Scientist: The target is the bacterial protein Alr4568, with this sequence: MVQIKVYGLAEKLNPIKAELSNILHTSLIEVLQISPEKRFHRFFPLDKLDFYYPSDRTDNYLIIEIIMFEGRSVETKKQLLRDIFKKVDEKFGISVYDIEITLFEIPKQNWGIRGIPGDELNLSYKVEV

The starting nanobody, numbered sequentially along its chain, is: DVQLVESGGGSVQAGGSLRLSCAASGKTDSLHAMGWFRQAPGKEREGVAAGFVRSGRRYYADSVKGRFTVSLDNAENTVYLQMNSLKPEDTALYYCAATSTLITKEQILTKYEYWGQGTQVTVSS

Co-folded model of the target and the binder:
């Protein structure tokens, strides 16, 4: 299970939301091997007065927050970061200095989905077998 | 707003070379892409060469690949077009273009919002 939030200036982010969602989803499929139909993305276009960043960033600055279950290896997580930097640069020409990615790893019991805690999903499947 | 000023146009014989320059001024710190377009008499304006300001990636129309080189100077917000092995078919009004809107690599030769006045390039046989 992966949930993505993307923040950026409205005038910059709004024109690219669909293509950026496709790029991020492709990275998740290729690196994390999620099911292609499981796209959970939210976009947060910000007014200039609501967005602060240092002068070594530009108005193209993007913040990408990825919320996922614990359990992937350090190598897999680093590969995900590198793949997103690469694909976003290749598709849009956005400098890696304008891309910030944070991975938020959540224990399964801290994630409620389909009416139950996430750690109980595996117990349900085991009982059914 | 962004203002674009082209220079370097002129007349040259086939096989010759020209170098175009375009300086951007105004609100340039959010520029995303810059490039060159051209329009020959009776034809639609077409993308020639362009690049992302903060990336080393450059893109060319098939008709100019291997002959033209686009380069960008990020510190000066200036784009250059080196045109070598010029042909009479390259005769056109050449426009500098820039955009602050984020665009894709597939749009890099088409989707621009700021335009210069153009500089004439004439290639005689």
């Amino acid at each position: 299970m992966v949930q993505i939030k993307v923040y950026g200036l409205a005038e910059k982010l709004n024109p690219i939301k669909a293509e950026l969602s496709n790029i991020l989803h492709t990275s998740l499929i290729e690196v994390l091997q999620i099911s292609p139909e499981k796209r959970f993305h939210r976009f947060f276009p910000l007014d200039k007065l609501d967005f602060y960043y240092p002068s070594d960033r530009t108005d193209n600055y993007l913040i990408i927050e990825i919320i996922m279950f614990e359990g992937r290896s350090v190598e897999t997580k680093k590969q995900l970061l590198r793949d997103i930097f690469k694909k976003v640069d290749e598709k849009f020409g956005i400098s890696v200095y304008d891309i910030e990615i944070t991975l938020f790893e959540i224990p399964k019991q801290n994630w409620g989905i389909r009416g139950i805690p996430g750690d109980e999903l595996n117990l349900s499947y085991k009982v059914e077998v | 707003d962004v203002q674009l000023v082209e220079s370097g146009g002129g007349s040259v014989q086939a096989g010759g070379s020209l170098r175009l320059s375009c300086a951007a001024s105004g609100k340039t710190d959010s520029l995303h892409a810059m490039g060159w377009f051209r329009q020959a008499p009776g034809k639609e304006r077409e993308g020639v060469a362009a690049g992302f300001v903060r990336s080393g990636r450059r893109y060319y129309a098939d008709s100019v690949k291997g002959r033209f080189t686009v380069s960008l100077d990020n510190a000066e917000n200036t784009v250059y077009l080196q045109m070598n092995s010029l042909k009479p078919e390259d005769t056109a009004l050449y426009y500098c273009a820039a955009t602050s809107t984020l665009i894709t690599k597939e749009q890099i030769l088409t989707k621009y919002e700021y335009w210069g006045q153009g500089t004439q390039v004439t290639v005689s046989s």

Colleague: All the structures and outcomes here are computed predictions, not measurements.

Scientist: Take R57S, in the binder's CDR2. R57 forms a salt bridge with the target's D89 and rests against E90. What does serine do?

Colleague: It scores below the starting design, which remains the running best. S57 makes no steady contact, and the binder's T101 loses the target's P15. Serine is probably too short to reach the acidic pair.

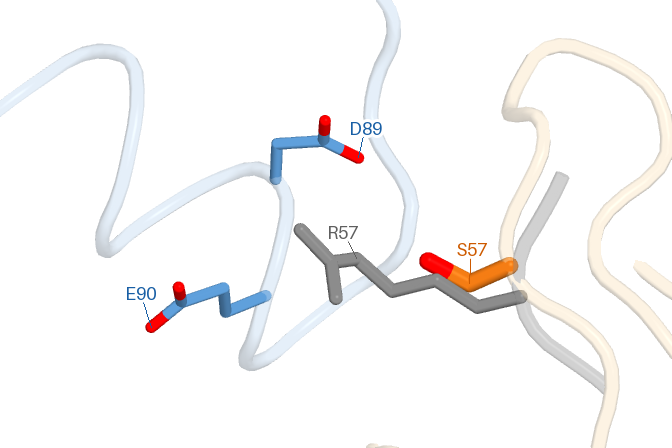
R57S beside the target's D89 and E90, with the old side chain gray, the new one orange and target residues blue. Only one of the repeated predictions is pictured each time, with dashes for its possible hydrogen bonds; the description keeps to bonds found in a majority of the models.

Scientist: In CDR3, T104 lies against the target's K91 and F92. What about T104L?

Colleague: Predicted affinity is lower. Leucine keeps both neighbors and also reaches the target's E19, so added contact is no guarantee of improvement. A greasy side chain may sit poorly between charged residues.

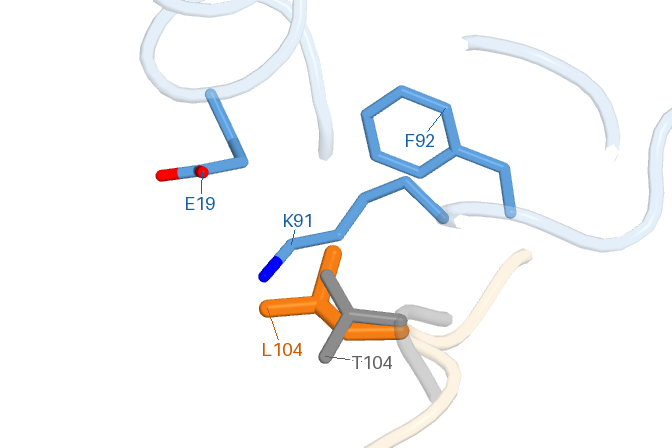
T104L with the target's E19, K91 and F92.

Scientist: F52, in CDR2, leans on the target's F92 and G93. Can F52L do the same job?

Colleague: It is predicted to destabilize the complex severely. The binder can no longer be placed with confidence, so there are no new contacts to read. The broad, flat ring may provide a fit that branched leucine cannot.

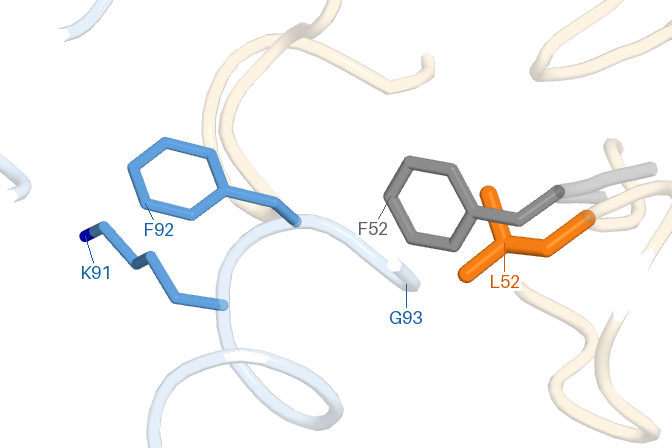
F52L with the target's K91, F92 and G93.

Scientist: S30, in CDR1, hydrogen-bonds through its backbone to the target's K12 and touches D59. How does S30Y fare?

Colleague: This mutation is predicted to diminish binding. Tyrosine lies against the target's T58 and D59, but the bond to K12 is gone. Accommodating the ring may shift the binder's backbone.

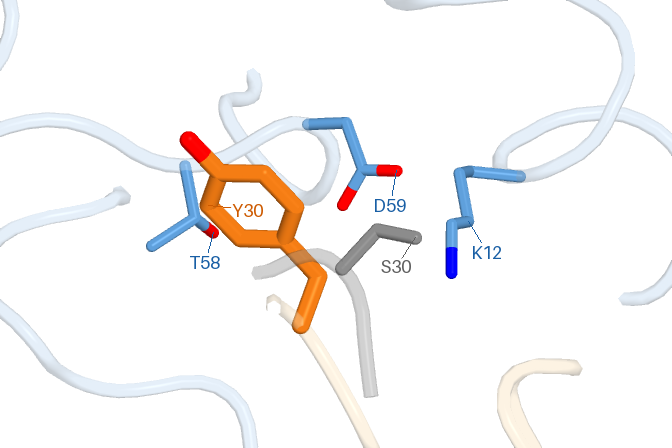
S30Y with the target's K12, T58 and D59.

Scientist: Back at T104, next to the target's K91 and F92, what happens with T104H?

Colleague: The variant scores below the running best. Like leucine, histidine adds contact with the target's E19. Since histidine is polar, greasiness alone cannot explain both results, and I infer that this spot prefers a compact side chain.

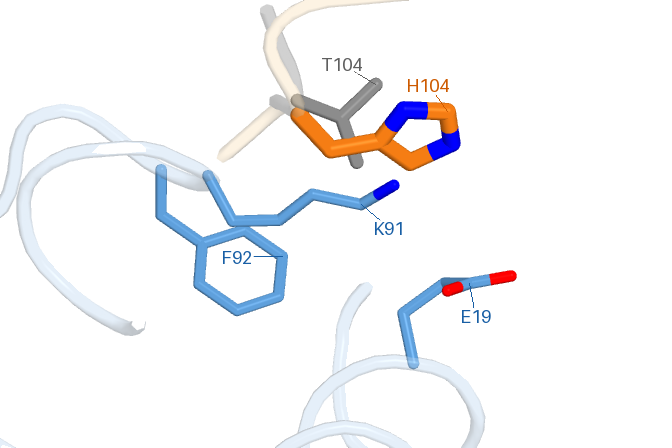
T104H with the target's E19, K91 and F92.

Scientist: R57M puts a long, neutral side chain where arginine pairs with the target's D89 and touches E90. What follows?

Colleague: Predicted affinity drops. Methionine reaches both acidic residues but forms no salt bridge. Taken with serine, this suggests that reach alone is insufficient and that D89 needs a polar partner.

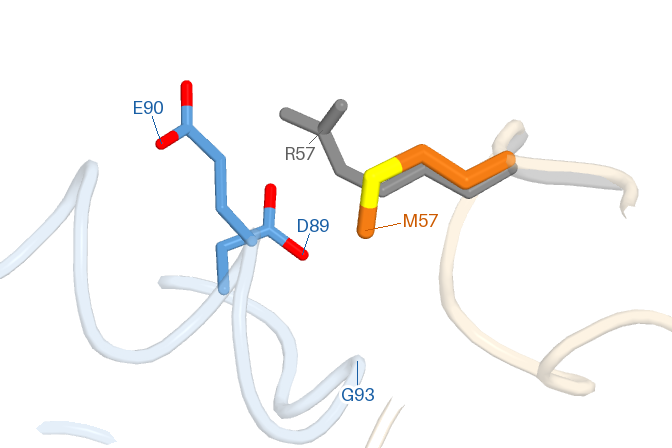
R57M with the target's D89, E90 and G93.

Scientist: Nearby, the binder's S55 hydrogen-bonds to the target's D89 and sits against G93. And S55N?

Colleague: It scores about level with the running best and is not kept. Asparagine bonds to both the side chain and the backbone of D89 but gives up G93. The gain and loss may cancel.

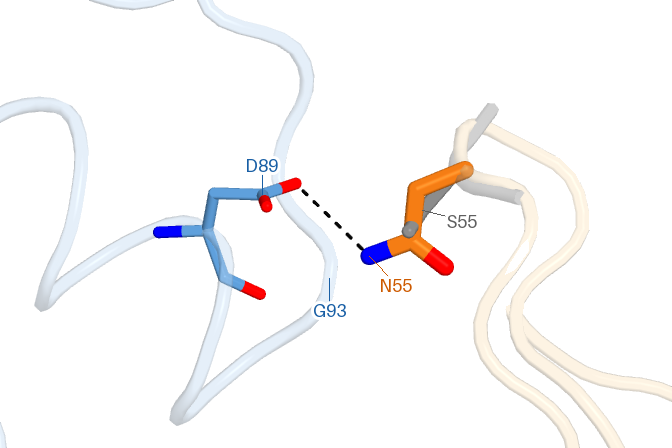
S55N with the target's D89 and G93.

Scientist: What if S55E replaces that same serine, with its bond to the target's D89 and contact with G93?

Colleague: That is predicted to destabilize the complex. Glutamate still touches G93, but it brings a negative charge close to D89. Repulsion in place of a hydrogen bond is the likely cost.

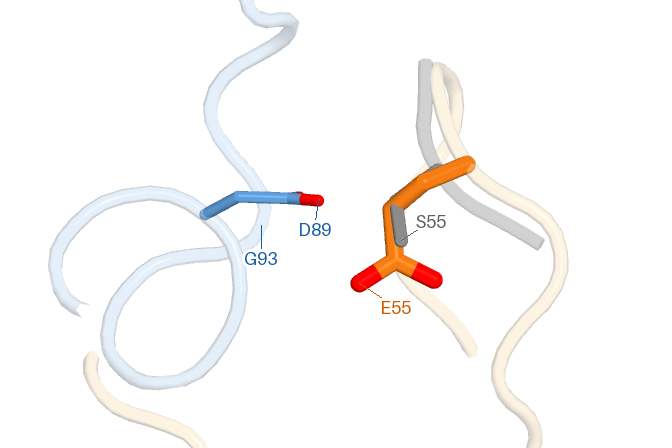
S55E with the target's D89 and G93.

Scientist: S100, in CDR3, uses its backbone to hydrogen-bond to the target's K12. Does S100N matter?

Colleague: Predicted affinity is essentially unchanged, so serine stays. N100 makes the same bond, and the binder's S30 gains one to the target's D59. A contact made through the backbone probably explains why the side chain can vary.

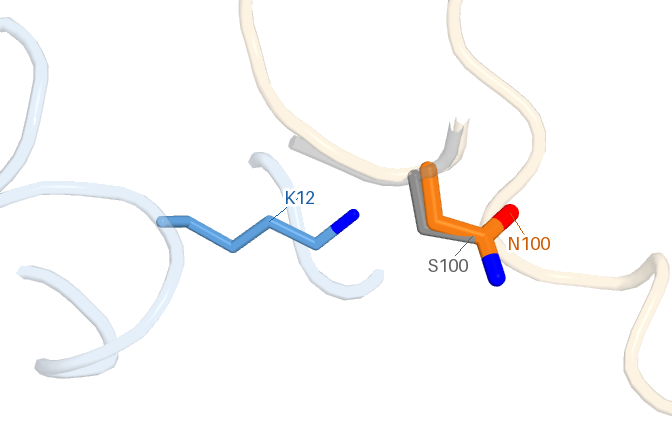
S100N with the target's K12.

Scientist: L102, also in CDR3, nestles among the target's K12, I16, N60 and I94. What does L102T do?

Colleague: It is predicted to boost binding and becomes the running best. Threonine keeps I16 and, though it touches fewer residues, adds a hydrogen bond to the backbone of K12. The binder's S30 also bonds to the target's D59. Threonine may fit because it offers both a hydroxyl for the backbone and a methyl group for nonpolar contact.

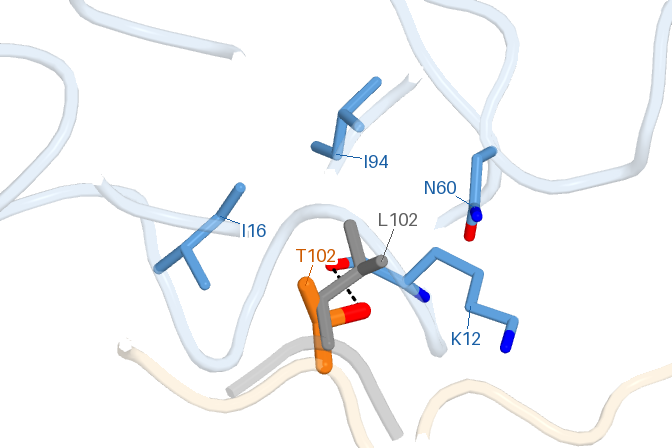
L102T with the target's K12, I16, N60 and I94.

Scientist: With T102 in place, consider R57H. Arginine still has its salt bridge to the target's D89 and its contact with E90.

Colleague: This variant scores above the running best and replaces it. Histidine hydrogen-bonds to D89 and lies against both acidic residues. Elsewhere, the binder's R54 gains a hydrogen bond to the target's T58 and a salt bridge with D59. So position 57 does not require a salt bridge, and a shorter polar partner may let CDR2 settle more favorably.

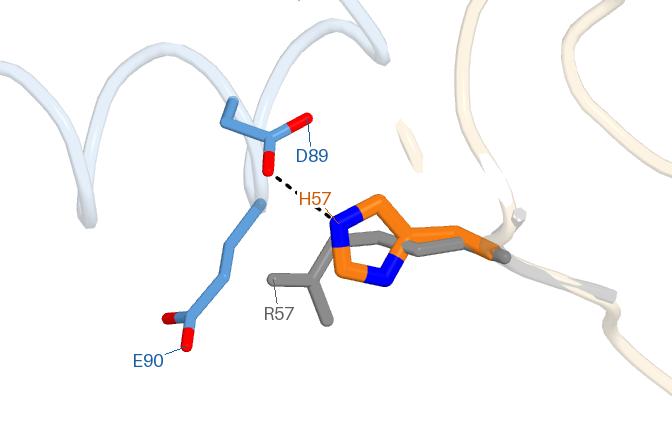
R57H with the target's D89 and E90.

Scientist: H57 now bonds to the target's D89 and touches E90. How does H57V compare?

Colleague: Predicted affinity is far lower. Valine holds no steady contact, the binder's R54 loses both new interactions, and its S55 comes off the target's G93. Short and nonpolar, valine seems to lack both the reach and the bonding ability needed here.

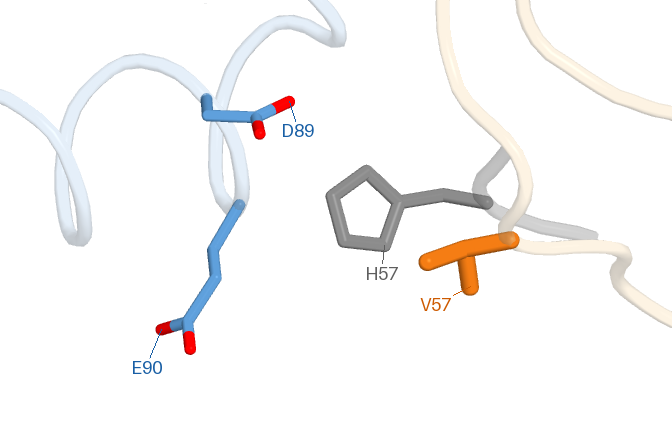
H57V with the target's D89 and E90.

Scientist: T102 bonds to the backbone of the target's K12 and touches I16. What about restoring leucine with T102L, now that H57 is present?

Colleague: The reversal is predicted to diminish binding sharply. Leucine regains its old neighbors but cannot make the hydrogen bond, and the binder's R54 loses its bonds to the target's T58 and D59. This suggests that the R54 arrangement depends on T102 as well as H57.

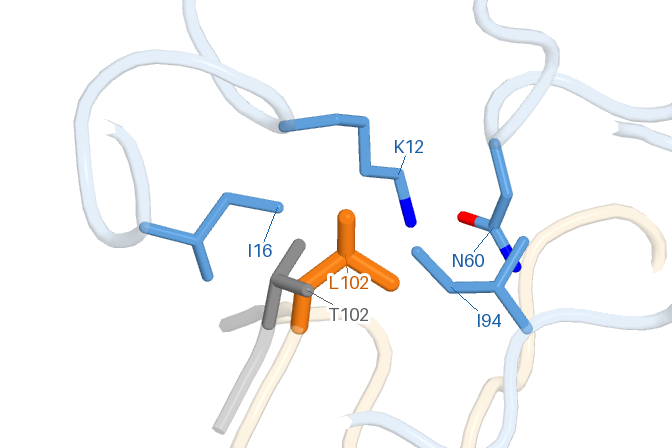
T102L with the target's K12, I16, N60 and I94.

Scientist: The binder's Y59, in CDR2, only grazes the target's E90. What comes of Y59K?

Colleague: It scores far below the running best. Despite the acid nearby, lysine finds no steady partner, and the binder's R54 again loses its bonds to the target's T58 and D59. The tyrosine's faint contact does not explain so large a loss; it may support the shape of CDR2.

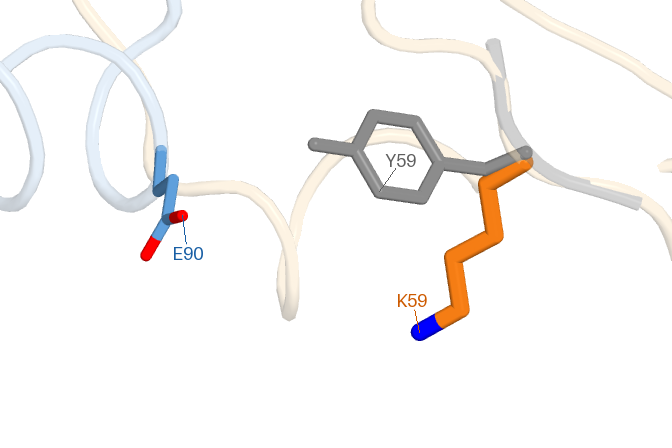
Y59K with the target's E90.

Scientist: F52 still rests on the target's F92 and G93. How does F52L behave alongside T102 and H57?

Colleague: Again it is predicted to destabilize the complex greatly, leaving no reliable placement for the binder. The same result in two backgrounds suggests that the ring is an anchor.

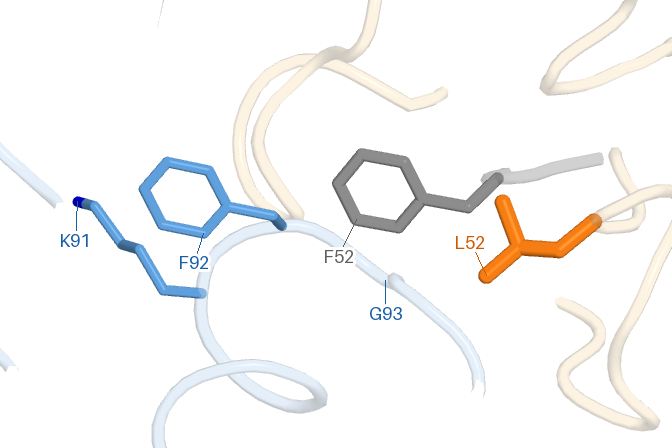
F52L with the target's K91, F92 and G93.

Scientist: In the running best, S55 touches the target's G93 but no longer bonds to D89. What does S55T give?

Colleague: Predicted affinity is higher, and the mutation is kept. Threonine retains G93 and adds the target's S95. Its extra methyl group probably fills a little space along that loop without introducing a charge.

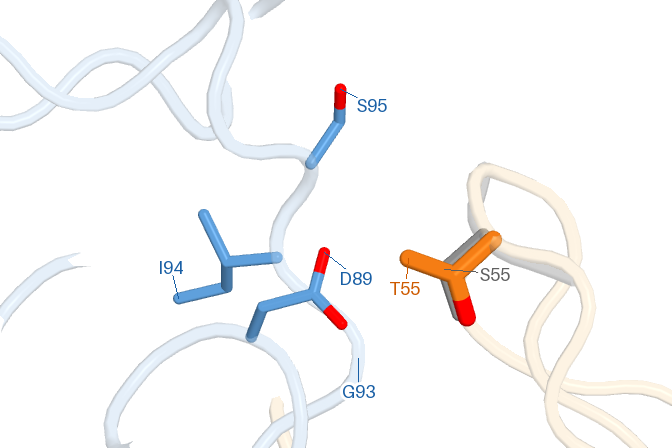
S55T with the target's D89, G93, I94 and S95.

Scientist: Which design is best overall?

Colleague: The one carrying S55T/R57H/L102T, which scores far above the start and has a confidently predicted interface. Its sequence is: DVQLVESGGGSVQAGGSLRLSCAASGKTDSLHAMGWFRQAPGKEREGVAAGFVRTGHRYYADSVKGRFTVSLDNAENTVYLQMNSLKPEDTALYYCAATSTTITKEQILTKYEYWGQGTQVTVSS

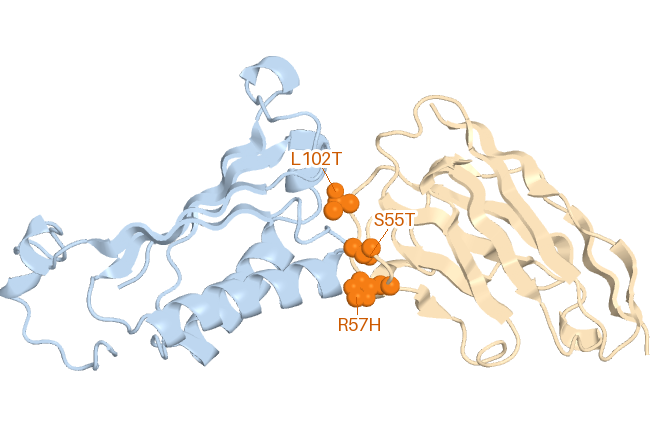
The whole final complex, with the target pale blue, the binder pale orange and the side chains that differ from the start as orange spheres.

Scientist: What does this target want from a binder?

Colleague: Around the target's D89 to S95, the predictions favor phenylalanine at binder position 52, against F92 and G93. At 57 they favor a side chain that reaches D89 and bonds to it, with histidine ahead of arginine. At 55 they favor small, neutral threonine. The binder's H32, K105 and E106 add polar contacts to the target's K91 and F92, though no variant tests them.

Around the target's K12, they favor threonine at binder position 102, which combines a hydrogen bond with contact to I16, and they preserve the backbone bonds from binder positions 30 and 100. T102 and H57 together appear to let the binder's R54 engage the target's T58 and D59.

In the binder, the predictions argue against glutamate at 55, short or nonpolar residues at 57, added bulk at 30 or 104, leucine at 52 or 102, and lysine in place of Y59, even though that tyrosine hardly meets the target.